Client: The target is an alpha/beta fold hydrolase from Oceanospirillales.

Target sequence: MRLFSSTLILYLSLVLSGCSNLTSLFFYPQKHYLRTPEDINLAYEEVITQAADGTELVSWFLPATVQSEQYDSFSAKNQPPIVLFLHGNAENISTHIGSVYWLPEQGVSVYLLDYRGYGHSQGKAYIPAIFQDVEASLIWLRQRFPKRNIYILGQSIGSAIAATSMAMFKTEYNLSGLILDSSFTGYRDIAQYATASSLFTWIMWPFTWLIPTQWDPKHYIAQISPKPILMFHSEDDGILPYELGRELYLEAKQPKLWQVSEGGHIQTFNSEKYRKILLEFLI

Starting minibinder: MDFSYLTREEKDFLMFSAFLLLSYNPDGDDEELDEAYDEFLDGYFILRGDPEAVDRFLEELREKWSGYPEAAAMISLIIEAHEAMFLGR

In silico complex, binder last:
Amino acid sequence: MRLFSSTLILYLSLVLSGCSNLTSLFFYPQKHYLRTPEDINLAYEEVITQAADGTELVSWFLPATVQSEQYDSFSAKNQPPIVLFLHGNAENISTHIGSVYWLPEQGVSVYLLDYRGYGHSQGKAYIPAIFQDVEASLIWLRQRFPKRNIYILGQSIGSAIAATSMAMFKTEYNLSGLILDSSFTGYRDIAQYATASSLFTWIMWPFTWLIPTQWDPKHYIAQISPKPILMFHSEDDGILPYELGRELYLEAKQPKLWQVSEGGHIQTFNSEKYRKILLEFLI
Amino acid sequence: MDFSYLTREEKDFLMFSAFLLLSYNPDGDDEELDEAYDEFLDGYFILRGDPEAVDRFLEELREKWSGYPEAAAMISLIIEAHEAMFLGR
Repeated sequence: MRLFSSTLILYLSLVLSGCSNLTSLFFYPQKHYLRTPEDINLAYEEVITQAADGTELVSWFLPATVQSEQYDSFSAKNQPPIVLFLHGNAENISTHIGSVYWLPEQGVSVYLLDYRGYGHSQGKAYIPAIFQDVEASLIWLRQRFPKRNIYILGQSIGSAIAATSMAMFKTEYNLSGLILDSSFTGYRDIAQYATASSLFTWIMWPFTWLIPTQWDPKHYIAQISPKPILMFHSEDDGILPYELGRELYLEAKQPKLWQVSEGGHIQTFNSEKYRKILLEFLI
Repeated sequence: MDFSYLTREEKDFLMFSAFLLLSYNPDGDDEELDEAYDEFLDGYFILRGDPEAVDRFLEELREKWSGYPEAAAMISLIIEAHEAMFLGR
């Protein structure tokens, strides 16, 4: 009875407020770092940038620890690659590094962006503000590495951010390709899926129609061509339904690759098999 | 670290808690409410899986924020939801 009354009050409050930050419901940041790259014997640089609106961002850059002679002999495009890594909706880079920590030993540098509100980054996460954070990272990367190949790798909500960011920024920053691990068509689409399946959250289902759709990856992914796209999705993903990832893939244009993966949500790169597929795409 | 280790109840609780923050701080310009919520998230992710420890943490957090009536009120509703969903109260 009290919980029902509180829910009604919250519903009315959101309607009356104009719901300007409704996409903030997707983000569950944590300020506390669990560990640093130094704790796992990785060299890193703490990168401090400012988004276009002045929001201060604190991210990590992991330089490649191995120089590959193969990068200089086979093509004009065989530069050591950089991965801009866009993580999922919870925690921060100190835990999400678990997906990408292995890349520097393979000759791949990694920029781990902590979005506004995550870790030591200031501000609050919502769409479209996060796209300024991506651009700040790309500015820093191009100032340091004018010629190197930059790929965007996004996992979970980071895949939606990555797809739209790739379309927005591929030309200005000369981006080389996109990798999506566990993706979906749009923010409204996944919110409607998530709220329809639970008694506790079903009352929020009407609110999902207020979620903006103009930045949805389904509206942008076709524009990424001719830059290549690699998409992973597990059929056993309990968070993001395989069908939403597959639907996004079908909207993409060639060159594109679909790789069914194994395991739960965003566990893809725990497996050597999928690590090799990623490396082959980057090199 | 991925989000899939959370149970459905934990995800629903976190979604409800995010809804509470949006209700209390709809424009995102109250830094104190944001700080209180950030402390909640940090503590919750450390302690989840132990509902009694979470409950004690949340009561301590409310005491810490007792001088900010809106933060204390928001935390009180978080406590009520947590107790109802995980402690059978």

Consultant: Every structure and binding effect discussed here is inferred by computation, and none is measured.

Client: What does the replacement L21F do? L21, in the binder's first helix, only grazes target K124.

Consultant: It is predicted to be harmful. The mutant cannot be placed reliably on the target, so contacts offer no explanation, though the ring may be too bulky here. The starting design remains the current lead.

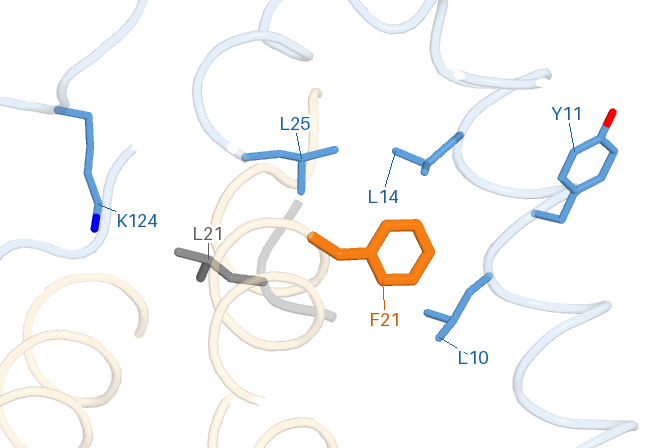
L21F laid onto the earlier pose, with the old side chain gray, the new one orange, and target L10, Y11, L14, L25 and K124 blue. Dashes in these pictures mark polar contacts in a single prediction; the description keeps to bonds found in a majority of the models.

Client: And P26Q? This binder loop proline makes a backbone hydrogen bond to target N21.

Consultant: Predicted affinity decreases, and the binding position is uncertain. Glutamine has a backbone carbonyl too, so the likelier loss is proline's stiffening of the loop.

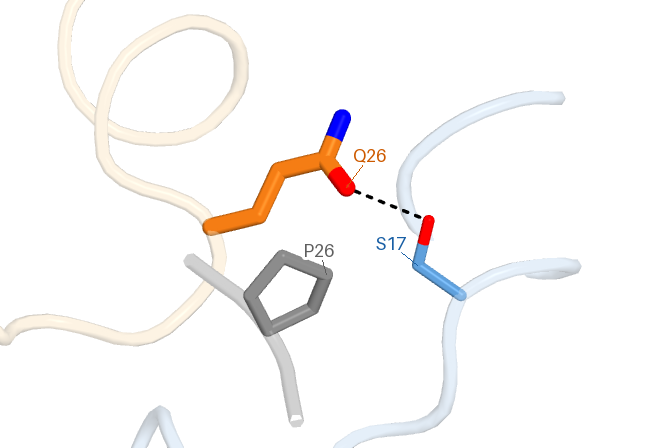
P26Q, shown with target S17.

Client: Binder D12, in helix 1, hydrogen-bonds to target S198 and rests against F200 and T201. What happens with D12K?

Consultant: This mutant is a poorer predicted binder, with no dependable bound arrangement. A long, positive lysine probably cannot stand in for a short hydrogen-bond acceptor.

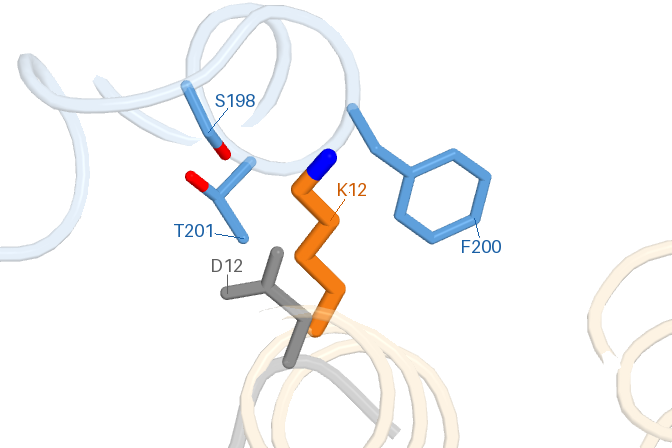
D12K beside target S198, F200 and T201.

Client: What about M1H? The binder's first residue touches target T95, and its backbone hydrogen-bonds to H96.

Consultant: It is predicted to weaken binding. How the mutant sits is unclear, so I can only suggest that flexible methionine fits better than a polar ring.

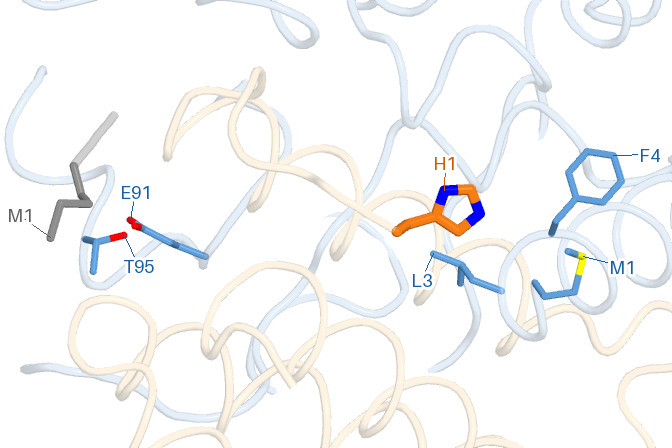
M1H laid onto the earlier pose, with target M1, L3, F4, E91 and T95.

Client: Binder L22, in helix 1, lies against target N21, L22 and L25. How does L22I fare?

Consultant: It is predicted to be harmless, but brings no gain. Isoleucine keeps the size and hydrophobicity, although an uncertain placement leaves open whether it keeps the contacts. The starting design is still the current lead.

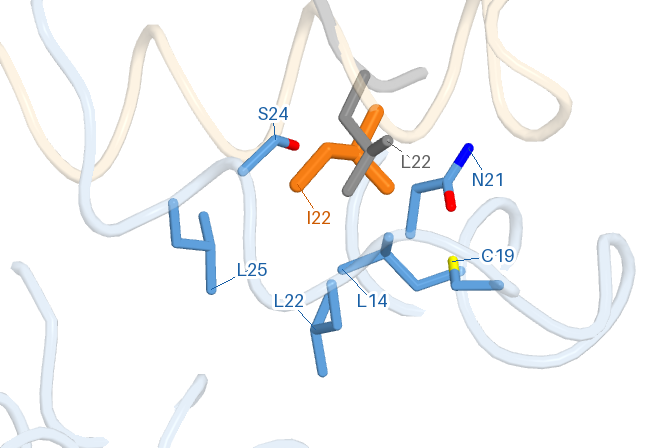
L22I among target L14, C19, N21, L22, S24 and L25.

Client: In the same helix, binder A18 touches target L25 and Y28. What does A18K do?

Consultant: Predicted affinity increases, and this mutant becomes the current lead. K18 keeps both contacts, adds target S24, and hydrogen-bonds to the backbone of S24 and F27. Lysine probably suits the site because its hydrocarbon stem covers nonpolar surface while its amine reaches backbone carbonyls. Elsewhere, binder D2 gains hydrogen bonds to target N89 and S156.

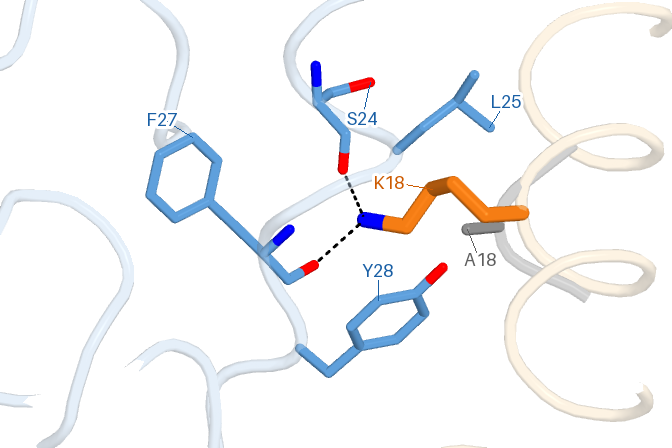
A18K with target S24, L25, F27 and Y28.

Client: And R8M? Binder R8, in helix 1, hydrogen-bonds to target S197.

Consultant: Predicted binding is essentially unchanged, so R8 stays. Methionine merely brushes target S198, and binder K18 loses its bond to S24. The bond to S197 appears dispensable.

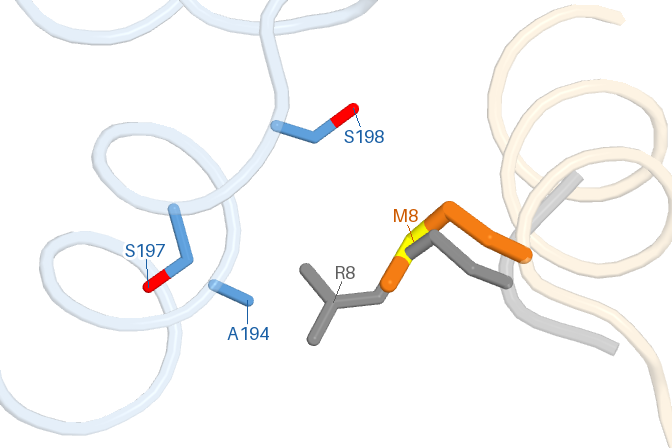
R8M near target A194, S197 and S198.

Client: S4, in the binder's opening loop, touches target H265. What comes of S4F?

Consultant: It is predicted to strengthen binding greatly, and joins A18K in the current lead. The binder shifts, with F4 lying against target T95, H96, G98 and I266 and its backbone hydrogen-bonding to E91. Binder Y5 gains contacts with target I266 and Q267 and a hydrogen bond to N270, while binder D2 loses its recent bonds. The ring probably buries surface that serine cannot, though the wider rearrangement may contribute too.

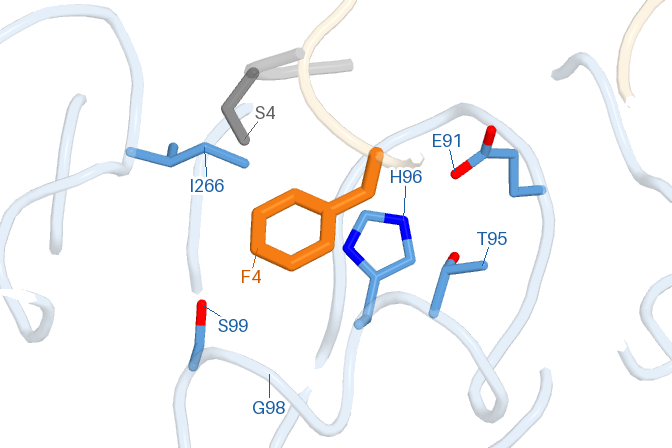
S4F, with the old binder laid onto the new pose, beside target E91, T95, H96, G98, S99 and I266.

Client: In the current lead, binder D12 still hydrogen-bonds to target S198. What about D12T?

Consultant: Predicted affinity decreases sharply. Threonine touches target F200 and T201 but misses the bond to S198, and the binder shifts, breaking the bond from its Y5 to target N270. Together with D12K, this suggests that the site prefers aspartate's carboxylate to an amine or a hydroxyl.

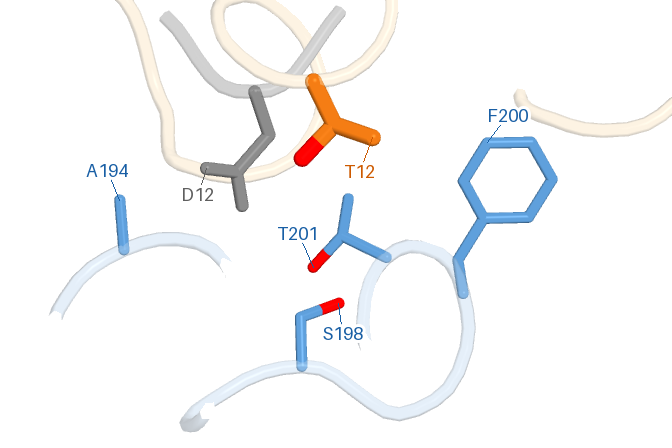
D12T with target A194, S198, F200 and T201.

Client: Binder D34, in helix 2, contacts target K124. Does D34E change anything?

Consultant: The replacement is predicted to be neutral and is not kept. The longer glutamate forms a salt bridge with K124, but such pairs often add little where water competes for the charges.

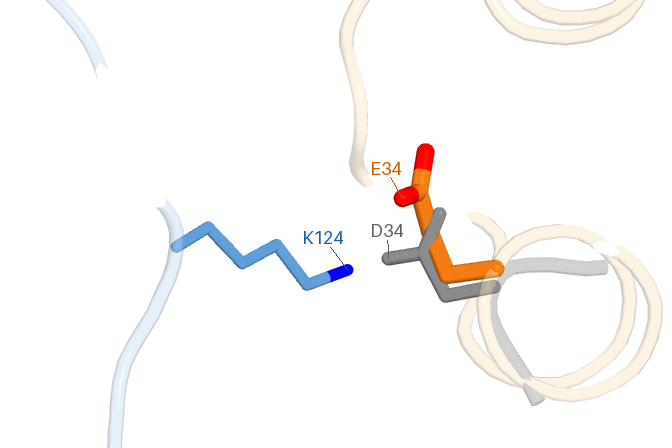
D34E and target K124.

Client: What does K18I do? Binder K18 bonds to the backbone of target S24 and F27, and lies along S24, L25 and Y28.

Consultant: It is predicted to impair binding severely, and no reliable placement emerges. Isoleucine, like alanine, has no side-chain hydrogen-bond donor, which supports a role for lysine's amine. Its branched shape may also crowd the site.

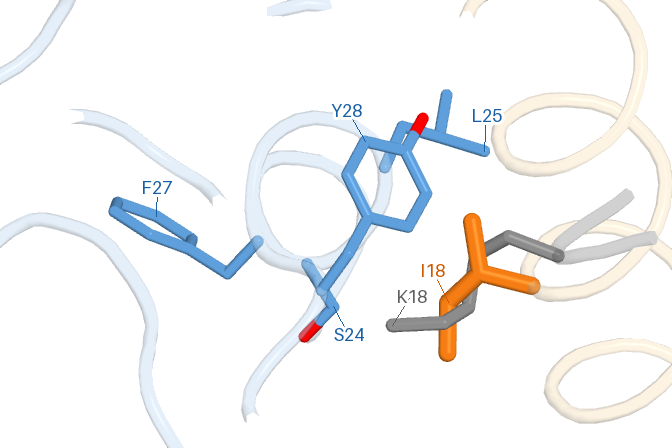
K18I with target S24, L25, F27 and Y28.

Client: Binder L20, in helix 1, has no consistent contact with the target. How about L20T?

Consultant: That gives a poorer predicted binder. Threonine has no lasting contact either, while binder M15 trades target M204 for T195. The effect is probably indirect: threonine favors helices less than leucine and may disturb the binder's own packing.

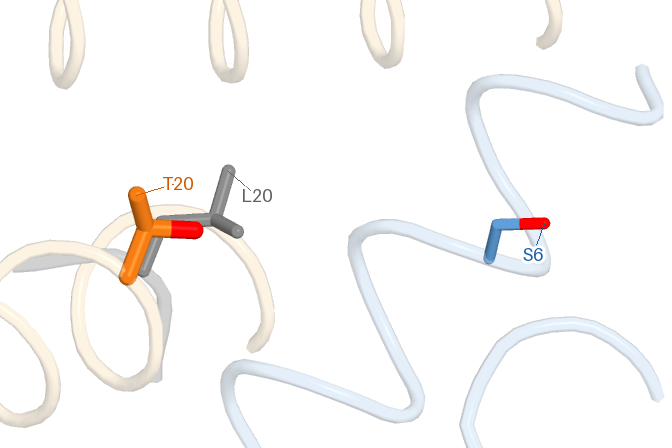
L20T, shown with target S6.

Client: Binder K11, also in helix 1, hydrogen-bonds to target N89 and touches I239. What happens with K11E?

Consultant: It is predicted to improve binding and is carried into the current lead. Glutamate keeps the same two partners, so its contacts alone do not explain the gain; negative charge may suit the surroundings better. Elsewhere, binder M15 and G28 gain backbone hydrogen bonds to target Y28 and K124, respectively, and binder F19 reaches target L14.

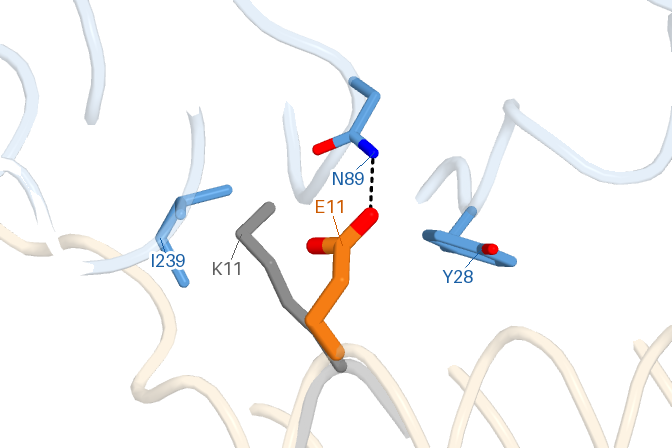
K11E near target Y28, N89 and I239.

Client: And L14I? Binder L14, one helical turn along, rests on target Y28.

Consultant: The replacement is predicted to be harmful. Isoleucine still touches Y28, but the backbone bond from binder M15 to that tyrosine disappears. Branching close to the backbone may alter how the helix meets the ring.

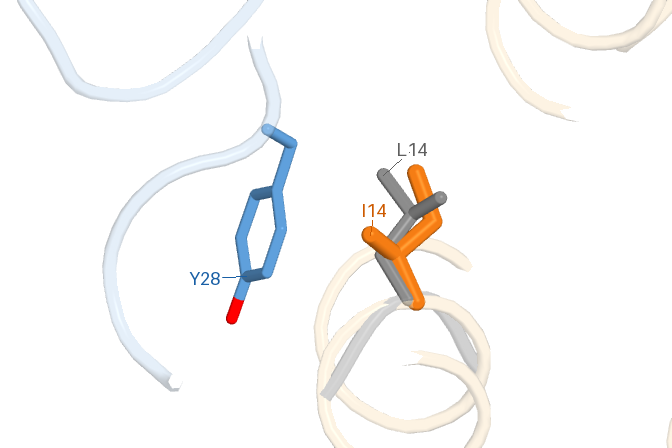
L14I beside target Y28.

Client: E80, in the binder's fourth helix, has only slight contact with target L3. What does E80D do?

Consultant: Predicted affinity stays about level, and E80 is retained. Aspartate makes a salt bridge with target R2, but as at position 34, the extra charge pair seems to matter little.

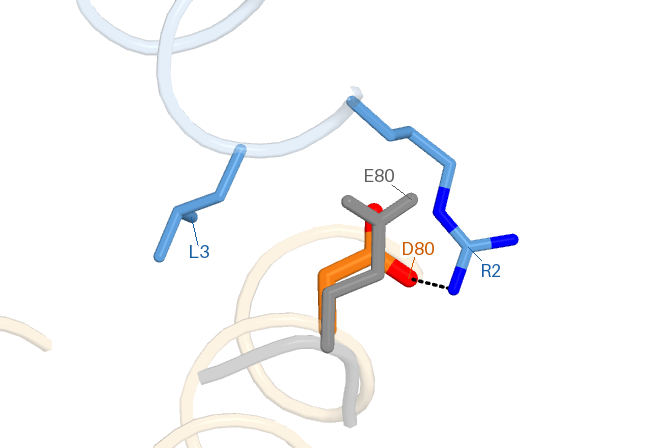
E80D with target R2 and L3.

Client: Binder F45, in helix 2, lies against target Y28, Q30, A90 and E91. How does F45T fare?

Consultant: It is predicted to weaken binding. Threonine hydrogen-bonds to Q30 and still touches E91, but loses Y28 and A90. One polar bond apparently cannot make up for the ring's broad coverage.

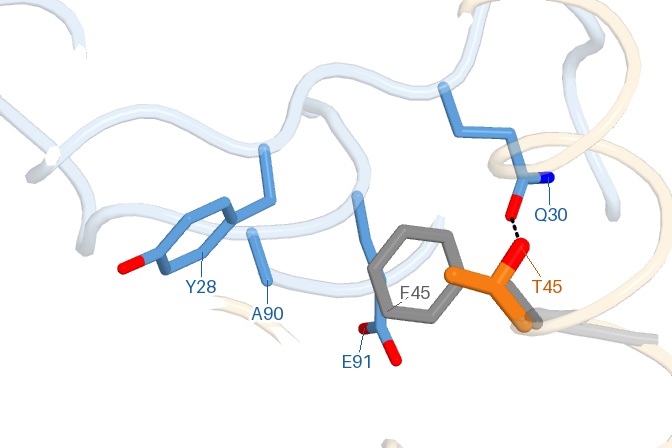
F45T among target Y28, Q30, A90 and E91.

Client: Its neighbor, binder I46, just skims target Q30. What about I46L?

Consultant: It is predicted to be harmless, with no advantage, so the current lead stands. Leucine also only skims Q30, which suggests that either isomer serves at this edge of the interface.

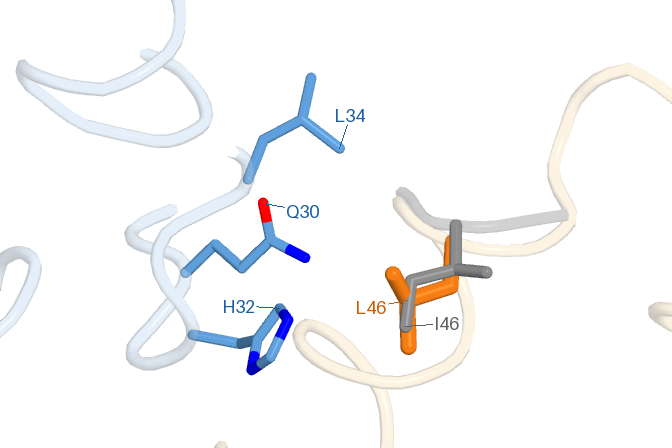
I46L near target Q30, H32 and L34.

Client: Which design comes out best overall?

Consultant: The one carrying S4F, K11E and A18K. It is a far better predicted binder than the start, and its interface is modelled with confidence.

Final sequence: MDFFYLTREEEDFLMFSKFLLLSYNPDGDDEELDEAYDEFLDGYFILRGDPEAVDRFLEELREKWSGYPEAAAMISLIIEAHEAMFLGR

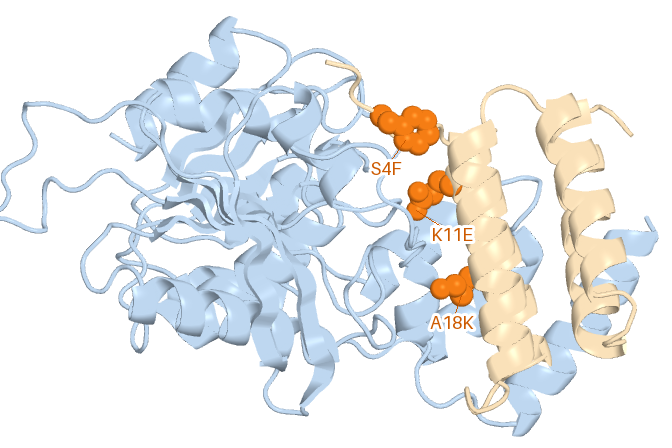
The final complex, with the target pale blue, the binder pale orange, and the S4F, K11E and A18K side chains as orange spheres.

Client: So what does this target want from a binder?

Consultant: The predictions favor well-placed polar groups on binder helix 1: lysine at 18 for the backbone of target S24 and F27, aspartate at 12 for S198, and glutamate over lysine at 11, beside N89. Around target Y28, they favor leucine at binder position 14 and a broad aromatic ring at 45. Binder M15, F16 and F19 cover hydrophobic surface around target M204, though no mutant tests them. Phenylalanine is favored at binder position 4, perhaps for how it arranges the loop: in the final model it touches target E91, while binder F3 covers G98, S99 and I266.

The predictions argue against lysine or threonine at binder position 12, isoleucine at 14 or 18, and threonine at 20 or 45. With less structural support, they also favor keeping binder M1, L21 and P26. Added salt bridges to target K124 or R2 offer little predicted benefit.